The starting design is a 63-residue minibinder modelled against a DUF922 domain-containing protein.

Target sequence: MIKIFLFSLISFFCVQEEPTIAWHPNKALLWSDFKATPIEHHDVVAVTASGLSFHYSTTRYSTGRIDYKFEVTAHFYPEKSWYDKDGVTDITLDHERLHFDITELHARKFRKRVRDTKFSSNIDAEMDVINVSMNEELRKMQQAYDLETQHSRDPEKQMEWQSYISKELDKMKAYAQ

Starting binder: MSEDKIIELETVPSQAPPNVSISVGDDSDYDPEKYQKITDELQKEYEKENPPIKIKIRIKIKQ

The binder's first two strands pair backbone to backbone with the target between Val45 and Arg60. The following loop and helix settle around target Asp43, His151 and Arg153, and the helix reaches on to target Lys80. All structures and binding effects here are computed, and only experiments could confirm them. Each round mutates the incumbent, the best design so far.

Q: Does binding survive Glu49Gln intact?

A: Yes, it is predicted to stay intact. Glu49, in the binder's helix, forms a salt bridge with target Lys80, whereas neutral glutamine finds no lasting partner. The bridge therefore seems to contribute little. The starting design remains the incumbent.

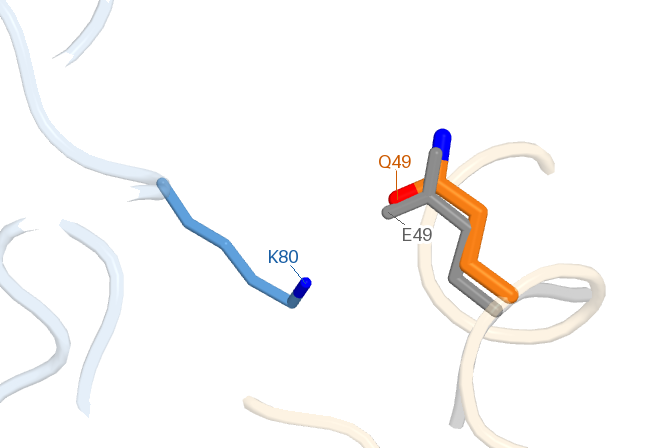
Glu49Gln beside target Lys80, with the old side chain in gray, the new one in orange and the target's residues in blue. Throughout, dashed lines are the polar contacts of just the one model drawn; some don't hold up in repeat predictions, and the text doesn't count them.

Q: Does Ile59Leu strengthen binding to the target?

A: No, predicted binding stays about the same. Ile59, in the binder's third strand, rests against target Phe7. Leucine, similarly hydrophobic but differently branched, loses this apparently dispensable contact. The mutation is not kept.

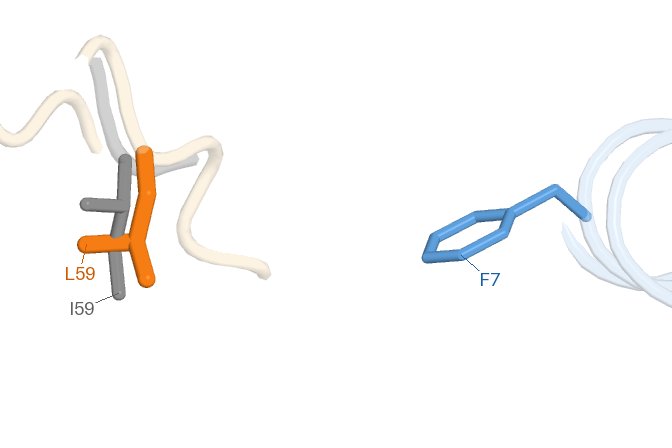
Ile59Leu with target Phe7.

Q: Do Ile6Glu, Tyr35Leu and Thr39Ile together improve complementarity at the interface?

A: No, modelled binding worsens. In the binder's opening loop, Glu6 keeps isoleucine's contacts. In its helix, Leu35 still meets target His151 but loses tyrosine's hydrogen bond and packing with target Asp43, while Ile39 only grazes His151. Losing the hold on Asp43 is a plausible cause, though no mutation is tested alone. The incumbent stands.

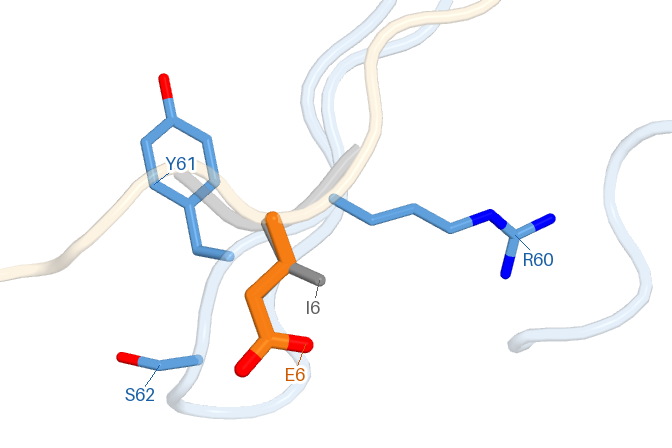
Ile6Glu with target Arg60, Tyr61 and Ser62.

Q: Does Ile6Thr damage binding?

A: It doesn't; computed binding is stable. The smaller, polar threonine keeps the backbone hydrogen bond to target Arg60 but stops packing against target Tyr61 and Ser62. The binder's first strand loses some backbone pairing, while its Glu8 gains a salt bridge to Arg60, perhaps in compensation. Ile6 stays.

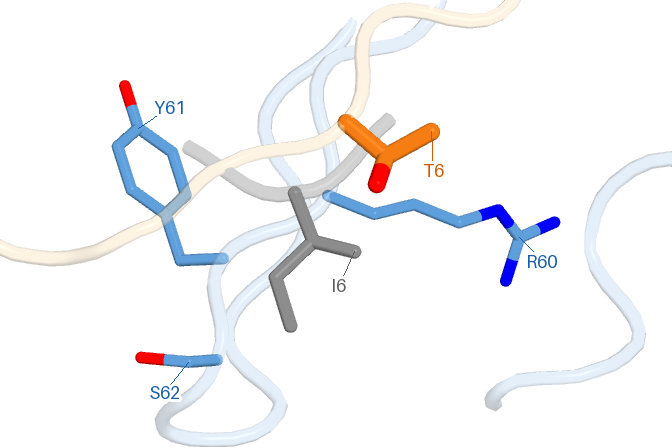
Ile6Thr with target Arg60, Tyr61 and Ser62.

Q: If Tyr46Ser is introduced, does binding go down?

A: No, it is predicted to hold steady. From the binder's helix, Tyr46 lies against target Lys80 and hydrogen-bonds to its backbone. The much shorter serine does neither, again suggesting that individual contacts with Lys80 matter little. The incumbent is unchanged.

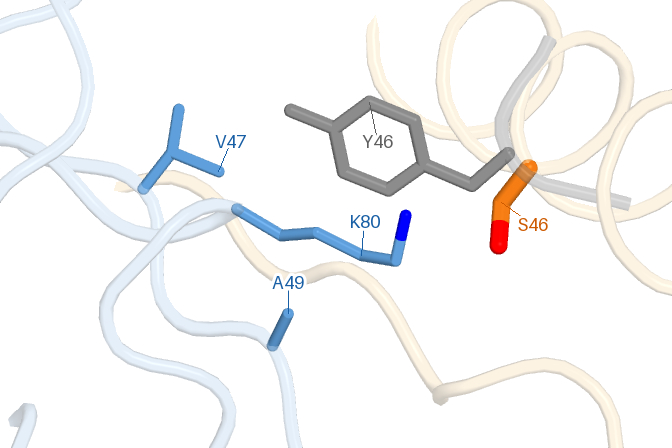
Tyr46Ser with target Val47, Ala49 and Lys80.

Q: Is the Ser28Ala version a better binder than the incumbent?

A: No, the two are predicted to be on par. Either residue in this binder loop touches target Asp43 and bonds through its backbone to target Arg153, so the hydroxyl appears unnecessary. The mutation is set aside.

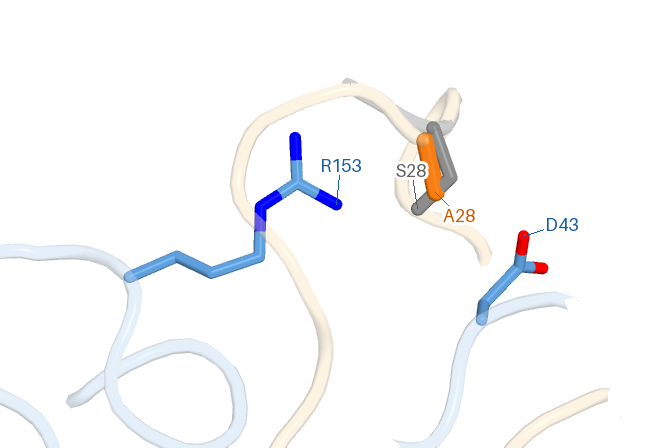
Ser28Ala with target Asp43 and Arg153.

Q: Does binding come through Glu47Leu intact?

A: Yes, modelled binding is preserved. Neither residue at this helix position holds a target contact. Elsewhere, binder Glu8 gains bonds to target Thr58 and Arg60 as the opening loop loses contacts with target Tyr61 and Ser62, changes that may cancel. Glu47 stays.

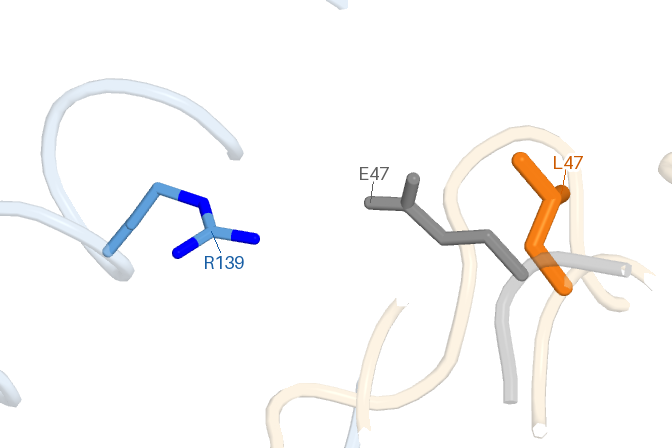
Glu47Leu with target Arg139.

Q: Does Pro32Glu strengthen binding?

A: Yes, it strengthens predicted binding. Pro32, early in the binder's helix, only brushes target Leu147. Glutamate packs against that leucine and hydrogen-bonds to target His151, so its longer reach and polar tip probably suit this spot. His151 also gains a bond to the backbone of binder Ile22, while losing its packing with that residue and its bond to binder Tyr30. This design becomes the incumbent.

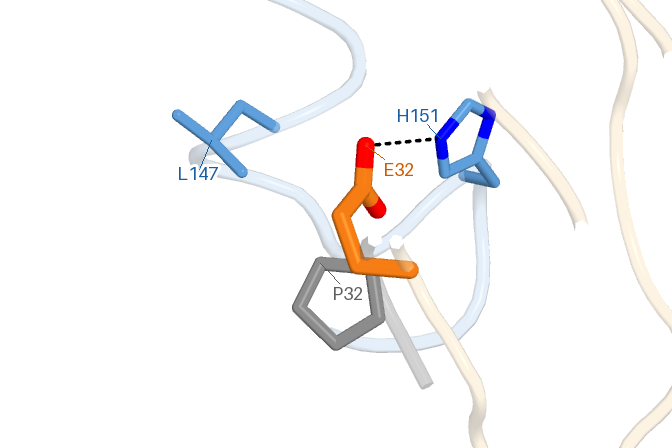
Pro32Glu with target Leu147 and His151.

Q: Do Ile6Leu, Gln15Met and Val24Asn improve the fit to the target?

A: No, computed binding worsens. Binder Leu6 preserves the old contacts, and Met15, in the first strand, settles against target Tyr77. In the loop after the second strand, Asn24 gives up valine's backbone pairing with target His151 and its packing against His151 and Arg153, leaving only glancing contacts. That loss is the likeliest cause, although the round does not isolate it. None of the three is kept.

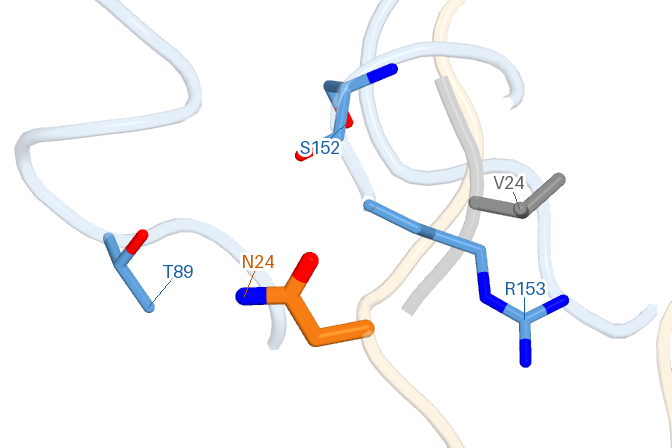
Val24Asn with target Thr89, Ser152 and Arg153, the old binder overlaid on the new pose.

Q: Does Gly25Pro harm binding?

A: It doesn't; predicted binding is stable. Proline has no amide hydrogen, and this binder loop position loses its backbone bond to target Asp43. The ring instead packs against target Asp43 and Val45, apparently an even trade. The incumbent stands.

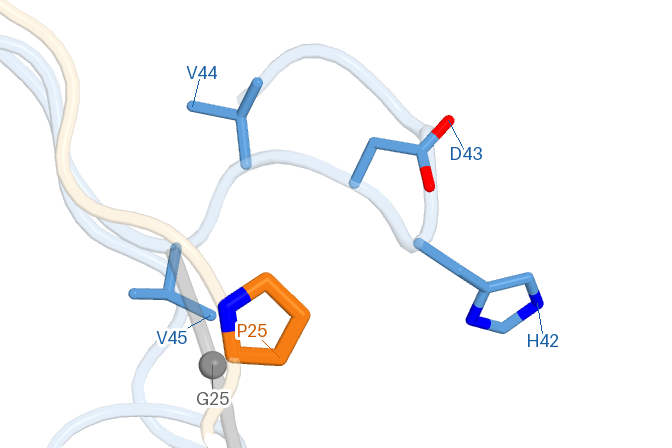
Gly25Pro with target His42, Asp43, Val44 and Val45.

Q: If Ile6Pro, Ser14Ala and Gly25Pro are introduced together, does binding go down?

A: No, it is predicted to go up. Binder Pro6 keeps contact with target Tyr61 but loses Arg60 and Ser62. Ala14 retains serine's backbone pairing with target Phe54, and Pro25 repeats its earlier trade. Binder Glu3 and Asp4 gain hydrogen bonds to target Ser62 and Thr63, while binder Leu9 and Thr11 lose their pairing with target Thr58 and Tyr56. This end of the binder may be resettling more favorably, but no single mutation can take the credit. All three enter the incumbent.

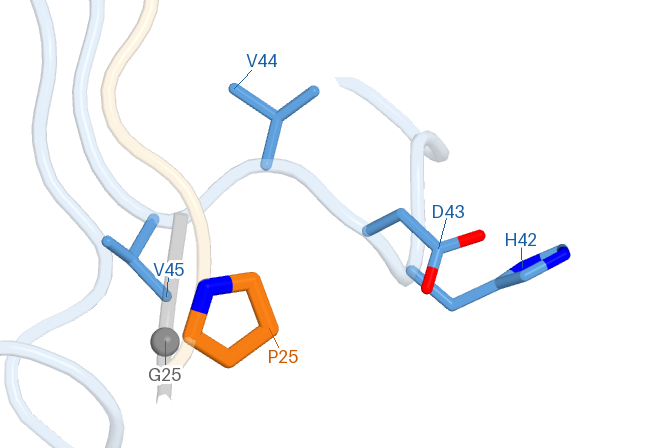
Gly25Pro in the combined variant, with target His42, Asp43, Val44 and Val45.

Q: Does the Gln15His version bind better than the incumbent?

A: No, their modelled binding is comparable. This first-strand position exchanges glutamine's hydrogen bond to target Tyr77 for histidine's packing against target Ser53, seemingly of similar worth. Gln15 stays.

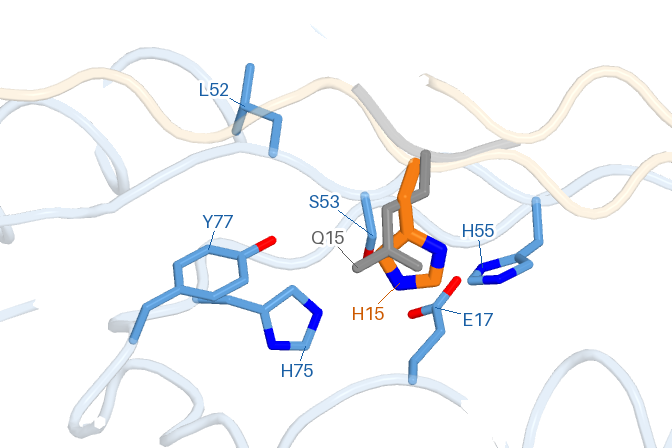
Gln15His with target residues including Ser53, His55 and Tyr77.

Q: Does binding survive Pro13Phe intact?

A: Yes, and it is predicted to improve. Binder Pro13 leans on target His55, whereas phenylalanine lies against target Ser53. That swap alone does not explain the gain. Proline generally fits strands poorly, so phenylalanine may ease the first strand's geometry while offering more surface. The mutation joins the incumbent.

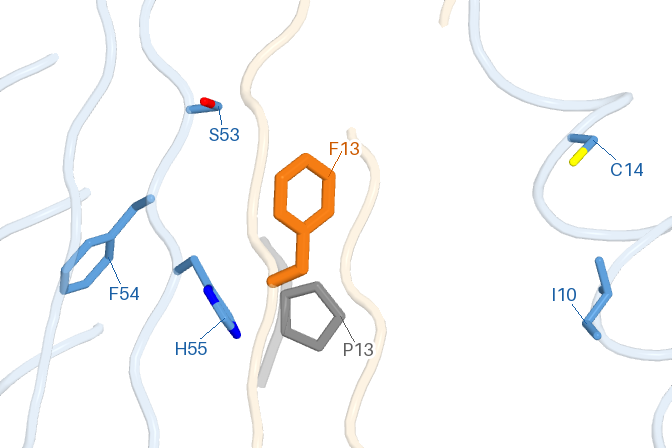
Pro13Phe with target Ile10, Cys14, Ser53, Phe54 and His55.

Q: Does Asp4Glu make binding stronger?

A: No, computed binding stays much the same. Both acids in the binder's opening loop pack against target Tyr61 and Thr63, hydrogen-bond to Thr63 and form a salt bridge with target Arg65. The longer glutamate loses a bond to the Thr63 backbone at no evident cost. Asp4 is retained.

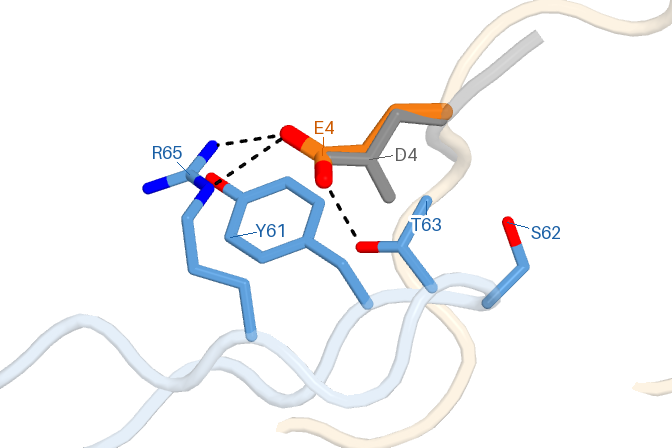
Asp4Glu with target Tyr61, Ser62, Thr63 and Arg65.

Q: Do Thr11Asp, Gln15Ile and Pro25Gly improve complementarity?

A: No, predicted binding is essentially unchanged. In the binder's first strand, Asp11 hydrogen-bonds to target His55 where threonine packs, and nonpolar Ile15 loses the bond to target Tyr77. Gly25 surrenders proline's packing but recovers backbone pairing with target Asp43. Gains and losses may balance, and the incumbent stands.

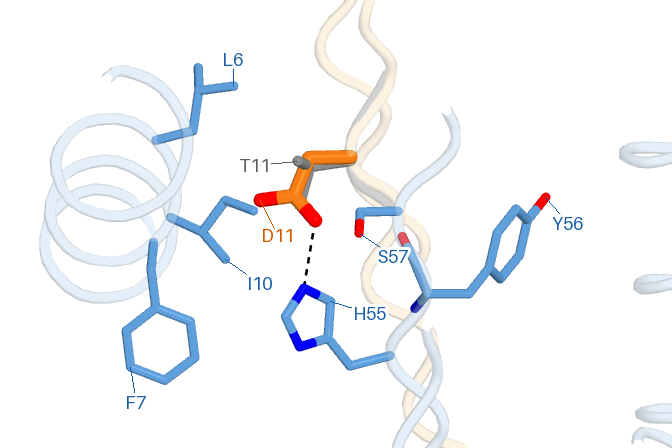
Thr11Asp with target residues including His55, Tyr56 and Ser57.

Q: Does Asn19Glu damage binding?

A: It doesn't; modelled binding holds. This second-strand position keeps its backbone pairing with target Ser50, and glutamate adds packing and a salt bridge with target Arg139. The contacts do not explain why matching these charges brings no benefit. The mutation is not kept.

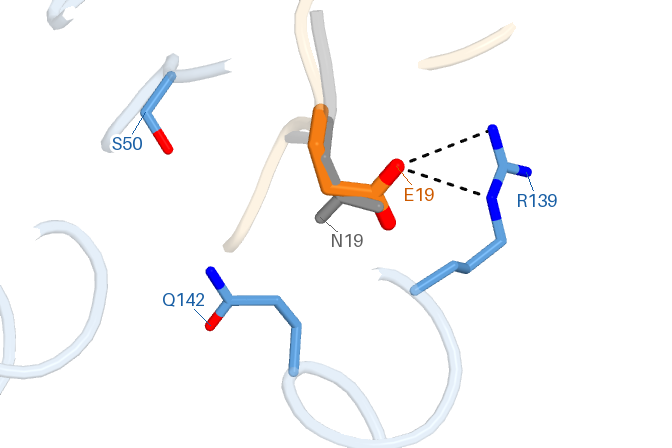
Asn19Glu with target Ser50, Arg139 and Gln142.

The best design overall carries Ile6Pro, Pro13Phe, Ser14Ala, Gly25Pro and Pro32Glu. It is predicted to bind far better than the starting design, and its interface is modelled with confidence.

Final binder: MSEDKPIELETVFAQAPPNVSISVPDDSDYDEEKYQKITDELQKEYEKENPPIKIKIRIKIKQ

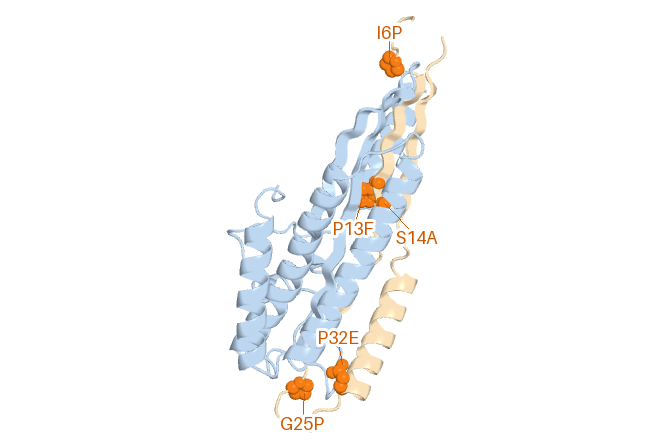
The final complex, with the target in pale blue, the binder in pale orange and the side chains that differ from the start as orange spheres.

The predictions favor a binder whose strands pair with the target's backbone from Val45 to Arg60, with an acid at binder position 4 facing target Arg65. In the first strand, they prefer phenylalanine to proline at position 13. Around target Leu147 and His151, they favor glutamate at binder position 32, which can both pack and hydrogen-bond, and probably a compact hydrophobic residue at 24 and tyrosine at 35. Binder Pro6, Ala14 and Pro25 are supported only as a set.

Asparagine at binder position 24 and leucine at 35 look best avoided, although each appears only alongside other mutations. Extra contacts are not automatically useful: a salt bridge to target Arg139 brings no predicted gain, and individual contacts with target Lys80 or Phe7 can go with little predicted cost.